The target is the molybdopterin synthase catalytic subunit from a Chloroflexota bacterium, or possibly one domain of it.

Target sequence: MVTAKALDSSLIRSAVQTDESGAVIIFEGVVRNHHEGHSVVRLEYEAYVEMATTQILHVRDEILSTFREREVYEVMIQHRIGTLEIGDTSLIVAVSAAHRADAFEAALKAVDRVKETVPIWKKEWSADGAQWQEGLKPRP

Starting minibinder: SRENLSPEELRRIRERAVREMEEALRRGDPERLKRIMKELLREGGAEELWMAEKAIVRKDPSKLERLKRAMDEALRELQ

Backbone model:
């Protein structure tokens, strides 16, 4: 899901759990206050919304397929767009699985695939009002 | 279809997209840029298209707004 509304991890946490789950992993991507020696005041995310929504569903399906034999039961992915302040959650990836090792691995893979394939541009702004580079970067 | 392509074929599709889109940008031809994007989207190349856009912007961030405008138009016309 792609939304301009604040993300609510409690709702996605409840929705991802199944009676078969022995582990639930919630990853939150959170806006940080620094970028390469500069203070960051806020971020803006812009998306090709329909394409981003479709790609998020493709990532979910890819992870469920890859981890099917390892009892990963559900994957839920939400990305916030618009203007976010320090401490706001930009991305939630939730995974339920029988066992914690598979839940962690699936969550990490899902986050990596979102950053690689979901068409969302990131813009970083400093305290001085200067705008920074646009676009997502998949690694530090 | 995309599911029948090797990793190397997908890489070649992405690299061709970069070259063709950069040429359209260099010529100031937004209609060609949009046609390239629509062709890739119709053929299931959304991931390759997005990777090509990122590669172009990484080299030259000033191209971002033209890429976004063309993509917004391409997506609207394919609805």
């Amino acid at each position: 899901m792609v939304t301009a509304k604040a993300l609510d991890s409690s709702l996605i946490r409840s929705a991802v759990q199944t009676d078969e789950s022995g582990a639930v992993i919630i990853f939150e991507g959170v806006v940080r206050n620094h970028h390469e020696g500069h203070s960051v005041v806020r971020l803006e995310y812009e998306a090709y919304v329909e394409m981003a929504t479709t790609q998020i569903l493709h990532v979910r399906d890819e992870i469920l397929s890859t981890f099917r034999e390892r009892e990963v039961y559900e994957v839920m992915i939400q990305h916030r767009i618009g203007t976010l302040e320090i401490g706001d959650t930009s991305l939630i990836v939730a995974v339920s699985a029988a066992h914690r090792a598979d839940a962690f691995e699936a969550a990490l893979k899902a986050v990596d695939r979102v950053k690689e394939t979901v068409p969302i541009w990131k813009k970083e702004w400093s305290a001085d009002g200067a705008q920074w580079q646009e676009g997502l970067k998949p690694r530090p | 279809s995309r599911e029948n392509l090797s990793p190397e074929e997908l890489r070649r599709i992405r690299e061709r997209a970069v070259r063709e889109m950069e040429e359209a940008l260099r010529r100031g031809d937004p209609e060609r840029l949009k046609r390239i994007m629509k062709e890739l989207l119709r053929e299931g190349g959304a991931e390759e298209l997005w990777m090509a856009e990122k590669a172009i912007v990484r080299k030259d961030p000033s191209k971002l707004e033209r890429l976004k405008r063309a993509m917004d138009e391409a997506l609207r016309e394919l609805q």

Every structure and binding outcome here comes from a model, and none has been measured.

The first trial edits the starting binder, our initial template, with V57I in helix 3. The variant shows poorer predicted binding. Isoleucine rests against target W121 as valine does, but binder W50 and E53 both lose touch with target Y48. I suspect the extra methyl group nudges the helix out of place.

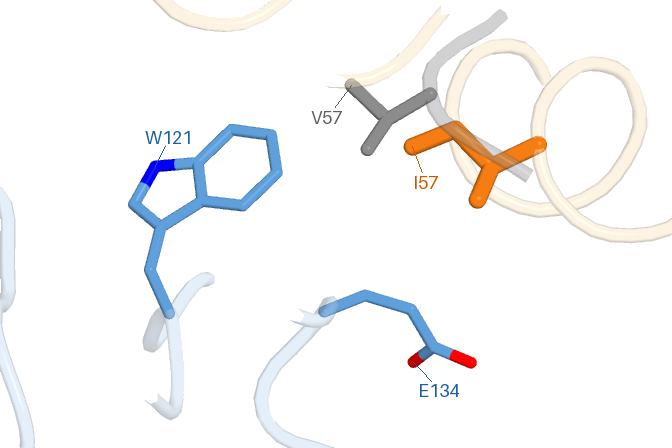
V57I near target W121 and E134, with the old side chain gray, the new one orange and target residues blue. In every panel, a dashed line is a polar contact in that particular model; some don't hold up in repeat predictions, and the text doesn't count them.

For the K54R variant, also in helix 3, the predicted strength of binding grows. Lysine hydrogen-bonds to the backbone of target E116 and leans on W121. Arginine gives up the tryptophan but bonds to the target backbone at K115, E116 and L136. Its guanidinium group can serve several carbonyls at once, which probably explains the gain. K54R enters the template.

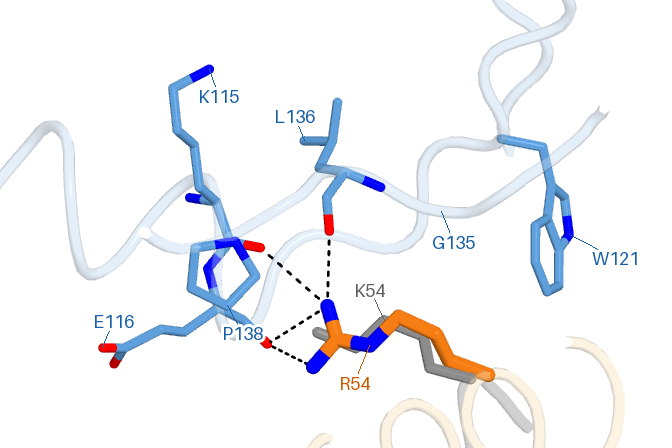
K54R with target K115, E116, W121, G135, L136 and P138.

The prediction for L64Q, in helix 4, places it far below the template. Leucine lies against target W121 and Q133, whereas glutamine only grazes the surface. Binder E53 and V57 also come off W121, and binder W50 off target I120. In this setting, the leucine seems to hold a nonpolar cluster together.

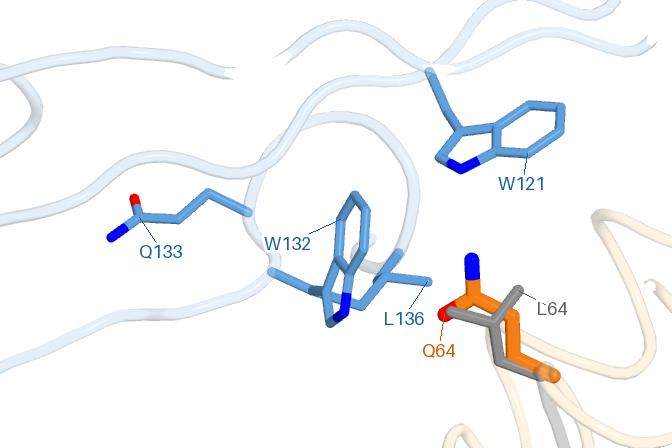
L64Q with target W121, W132, Q133 and L136.

The next trial combines M51H, L67I, M71S and Q79Y. The way I see it, the prediction is a large loss for binding. Binder positions 51 and 67 go from marginal contact to nothing lasting, and serine at 71 gives up the methionine's hold on target Y48, as do binder W50 and E53. The terminal tyrosine trades a hydrogen bond to target E50 for contact with target E50 and M51, and binder A46 also meets that methionine. Uncovering Y48 looks costly, though I cannot blame any one edit.

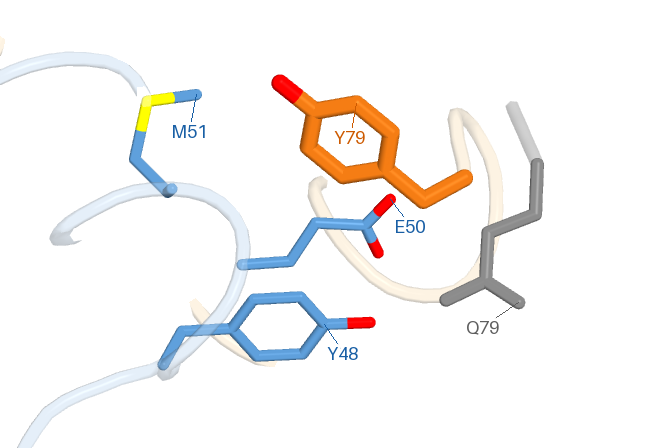
Q79Y with target Y48, E50 and M51.

Comparing L75S with the template, the predicted advantage goes heavily to the template. This helix 4 leucine covers target Y48 and M51, and serine keeps hold of neither. A small polar side chain is presumably a poor partner for an aromatic ring and a methionine.

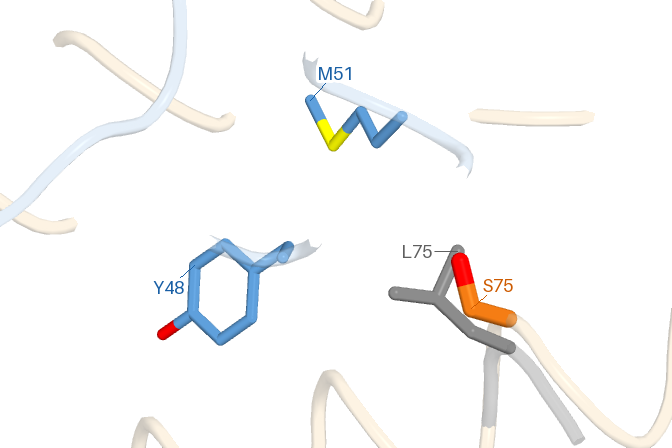
L75S with target Y48 and M51.

The L67H variant shows much poorer predicted binding. The helix 4 leucine only brushes target Y48, yet with histidine the binder can no longer be placed reliably. So slight a contact does not explain this; the leucine may instead support the binder's own fold.

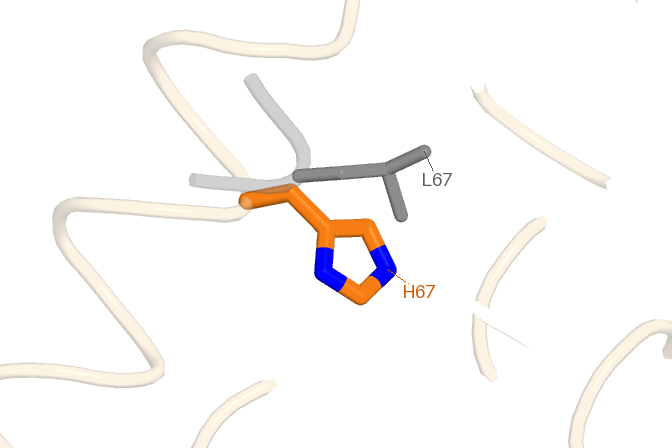
L67H, with no target residue close enough to be drawn.

For the A46L variant, the predicted strength of binding shrinks sharply. Alanine in helix 3 sits just within reach of target M51 and Q55, and leucine leaves the binder's position uncertain. The larger side chain may not fit this arrangement, but there are no trustworthy contacts to check.

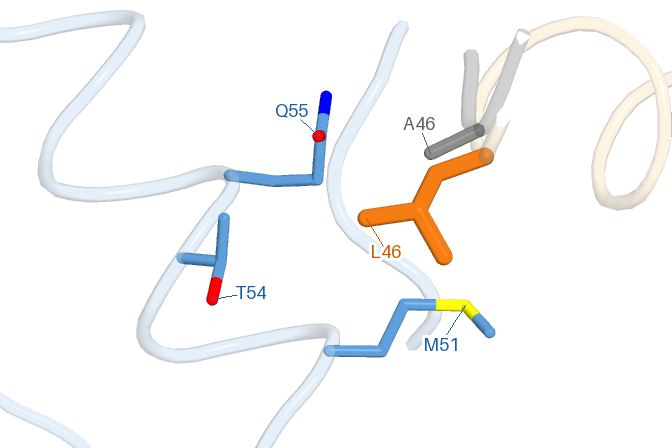
A46L with target M51, T54 and Q55.

The prediction for A46Q, R54Q, V57T and D72L together puts the variant far below the template. No dependable complex emerges. The set removes the arginine that bonds to the target backbone, puts a hydroxyl beside target W121 and alters marginal contacts at binder 46 and 72. Any of these could contribute.

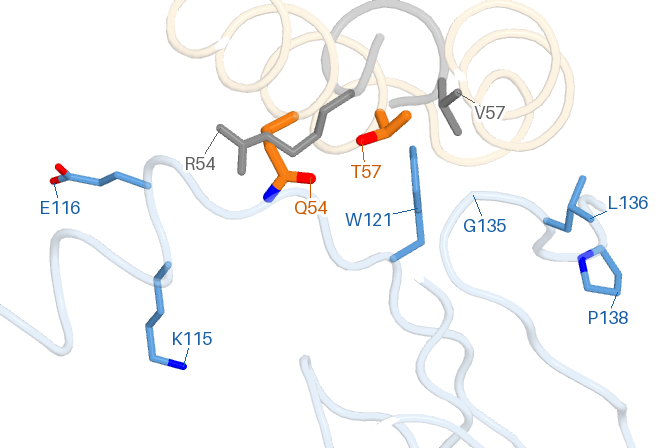
R54Q and V57T with target K115, E116, W121, G135, L136 and P138.

V57I returns, now on the template carrying R54, and I read the prediction as a large loss. Valine touches target W121, while the isoleucine variant finds no convincing placement. Both backgrounds thus prefer valine, which suggests there is little room to spare here.

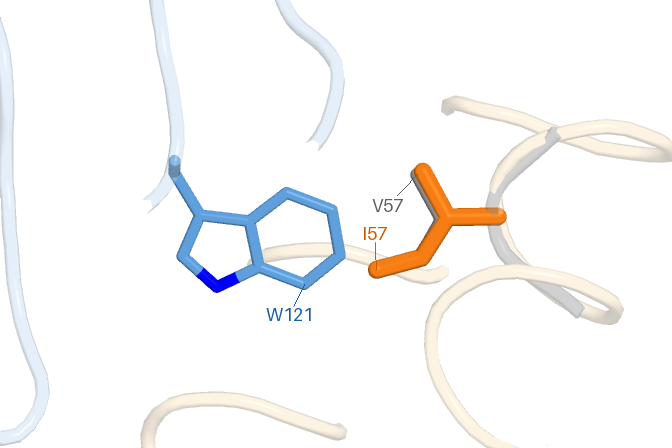
V57I beside target W121, with the variant laid onto the earlier design's pose.

Between the template and a variant with E47R, M51Q, V57S and L67I, the prediction strongly favors the template. The variant's docking is too uncertain to read. Binder E47 normally lies against target T117 and forms a salt bridge with R113, so arginine would bring positive charges together. Serine also removes nonpolar surface facing target W121, and the trial cannot separate these effects from those of the other edits.

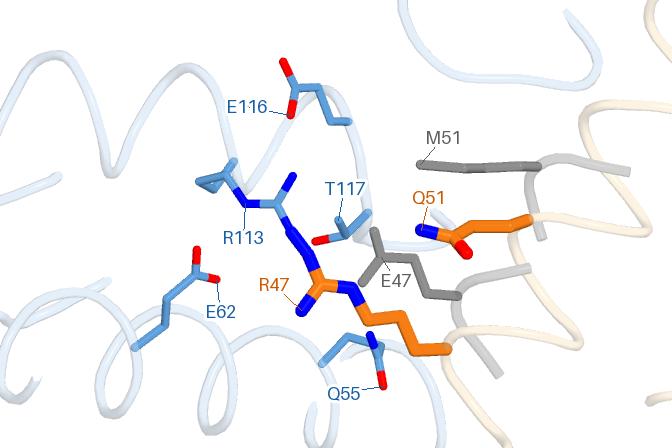
E47R and M51Q with target Q55, E62, R113, E116 and T117.

The variant with L10R, K34R, V57I and L64Q shows much poorer predicted binding. Again the model cannot settle on a complex. Binder positions 10 and 34, in helices 1 and 2, have no regular contact with the target to begin with. The other edits both face target W121 and have each lost alone, so they are my suspects.

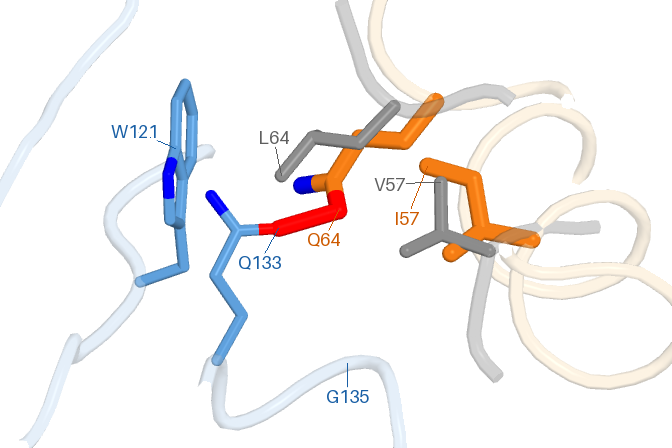
L64Q and V57I with target W121, Q133 and G135.

With L33A, A46L, E53M and L64Q together, the predicted strength of binding grows. The binder sits differently on the target. Its L46 now nestles against target M51 and P119, and its M53 lies on W121, giving up the glutamate's contact and hydrogen bond with Y48. Binder Q64 touches target W121 and hydrogen-bonds to the backbone of K122, while position 33 stays out of the interface.

Elsewhere, binder E65 gains a salt bridge to target K123, and binder K68 lies against target E46. In exchange, binder W50 leaves target Y48, V57 leaves W121, and binder E47 approaches the negative charge of target E62. A46L and L64Q each lose badly alone, so I infer that they need this new seating, though I cannot say which edits produce it. All four enter the template.

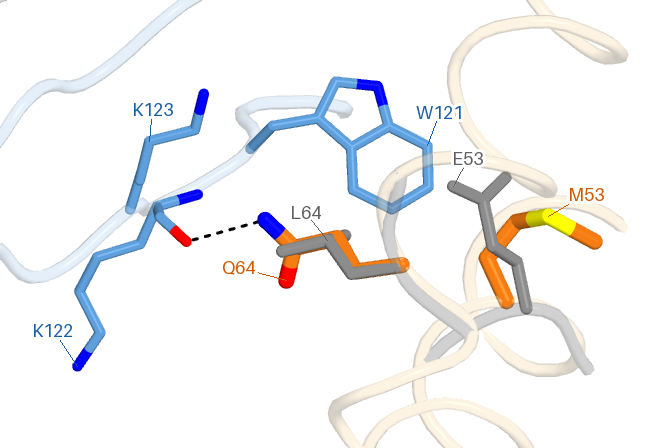
L64Q and E53M with target W121, K122 and K123, the old binder laid onto the new pose.

The prediction places D72E, in helix 4, far below the template. Aspartate now touches and hydrogen-bonds to target Y48, despite sitting near the negatively charged target E46. With glutamate, no reliable arrangement is found. The charge is unchanged, so the extra length probably spoils the hydrogen bond or worsens the repulsion.

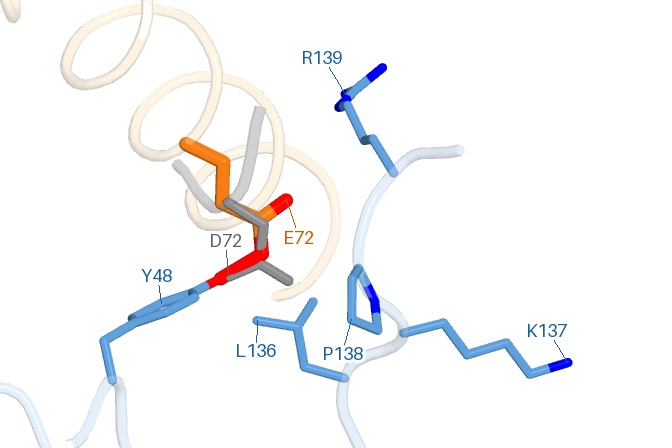
D72E with target Y48, L136, K137, P138 and R139.

For L46F, K59M, P61L and K68F together, I take the prediction as a large loss. Binder F46 keeps target M51 and P119 and adds Q55, while positions 59 and 61 contribute little before or after. Binder F68 lies against target W121 and L136 and bonds to Y48 through its backbone, but the lysine's salt bridge to target E46 is gone. Binder W50 swaps target I120 for Y48 and L136, M53 leaves W121, and R54 gains a bond to the E116 backbone. The new contacts apparently fail to repay the lost ones, with no single edit isolated.

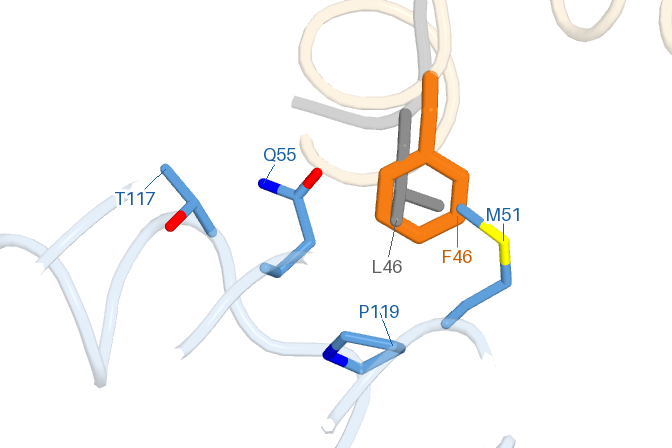
L46F with target M51, Q55, T117 and P119.

Set L46Y against the template, and the predicted advantage stays with the template. Tyrosine keeps target M51 and adds a hydrogen bond to Q55, but loses P119, and binder D72 no longer rests against target Y48. Nonpolar contact with the proline seems worth more than the new bond.

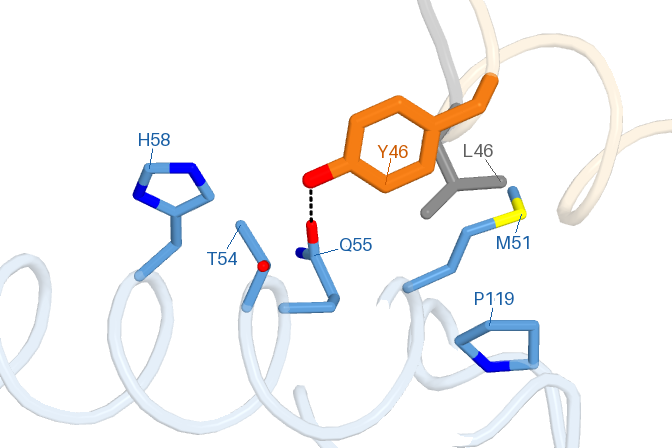
L46Y with target M51, T54, Q55, H58 and P119.

The Q64L variant, which restores the original residue, shows much poorer predicted binding. Leucine abandons target W121 and the K122 backbone for Q133 and L136. The binder moves, bringing its W50, R54 and V57 against target L136 and losing contacts at target I120, W121 and K123. Glutamine therefore matters in this background, probably by fixing the seating through a hydrogen bond it does not make in the earlier one.

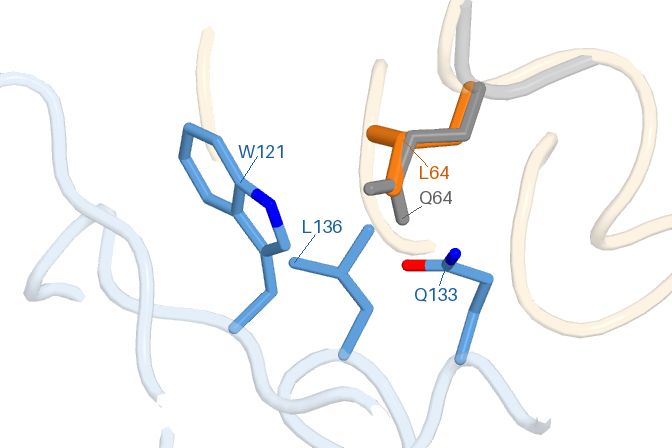
Q64L with target W121, Q133 and L136, the old binder laid onto the new pose.

With L46V, R58L, Q64D and L75A, the predicted strength of binding shrinks greatly. The binder has no credible placement. Its position 58 is outside the interface, but the edits at 46 and 75 trim the leucines around target M51, and aspartate at 64 lacks glutamine's side-chain hydrogen-bond donor. Each is a plausible cause.

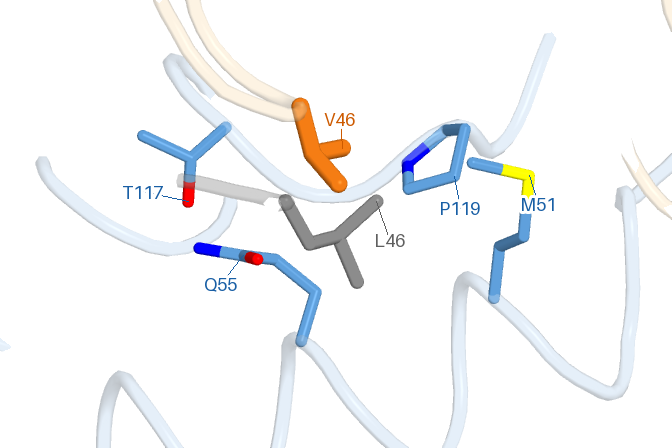
L46V with target M51, Q55, T117 and P119.

The prediction for L75I places it above the template. Isoleucine covers target Y48 and M51 just as leucine does, and binder E47 is no longer close to target E62. A snugger fit or that relief of repulsion could be responsible, but the contacts do not settle it. L75I enters the template.

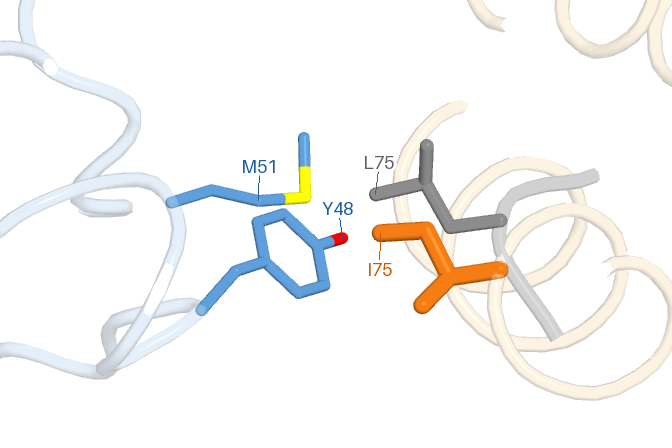
L75I with target Y48 and M51.

As I read the prediction, L67W is a large loss for binding. Both leucine and tryptophan merely skim target W121, and binder E47 loses a hydrogen bond to target Q55. That hardly accounts for so large a drop. As with histidine, I suspect the ring disturbs how the binder's helices fit together.

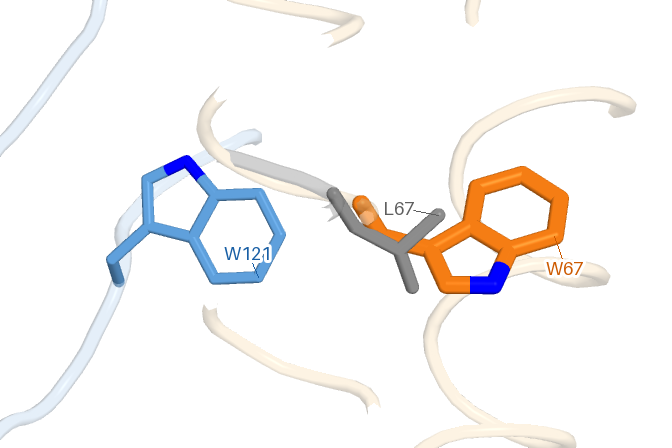
L67W beside target W121.

The best design carries L33A, A46L, E53M, R54 from the K54R edit, L64Q and L75I. It is predicted to bind far better than the start, with a confidently modelled interface.

Final sequence: SRENLSPEELRRIRERAVREMEEALRRGDPERAKRIMKELLREGGLEELWMAMRAIVRKDPSKQERLKRAMDEAIRELQ

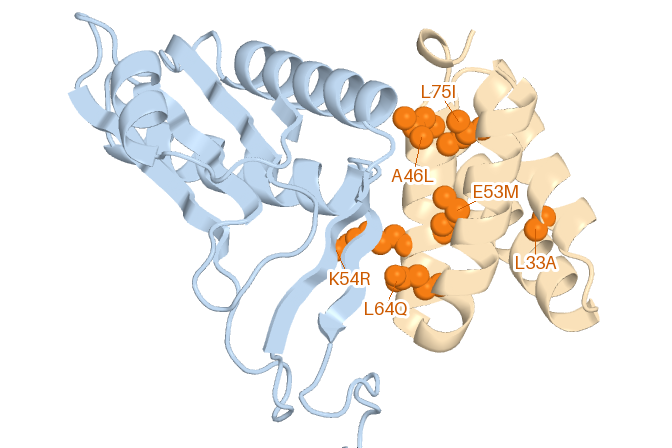
The whole final complex, with the target pale blue, the binder pale orange and side chains that differ from the start as orange spheres.

For this target, the predictions favor nonpolar cover from binder helices 3 and 4. Binder W50, never edited, spans target T117 through W121 and hydrogen-bonds to the V118 backbone, while binder M53 lies on W121 and binder M51 on T117. Target Y48 and M51 suit a sizeable aliphatic residue at binder 75, with isoleucine the best tried, and binder M71 adds cover on Y48. In the final seating, leucine at binder 46 fits against target M51 and P119.

Around this core, they favor polar groups with the right reach: arginine at binder 54 for the target backbone near K115, glutamine at 64 for the K122 backbone, and aspartate at 72 for Y48. Binder E47 and K68 pair with target R113 and E46, though neither is tested alone. The predictions argue against serine at binder 75, isoleucine at 57, glutamate at 72 and rings at 46 or 67. They also warn against carrying a verdict from one background to another, since L46 and Q64 fare well only as part of the combination that reseats the binder.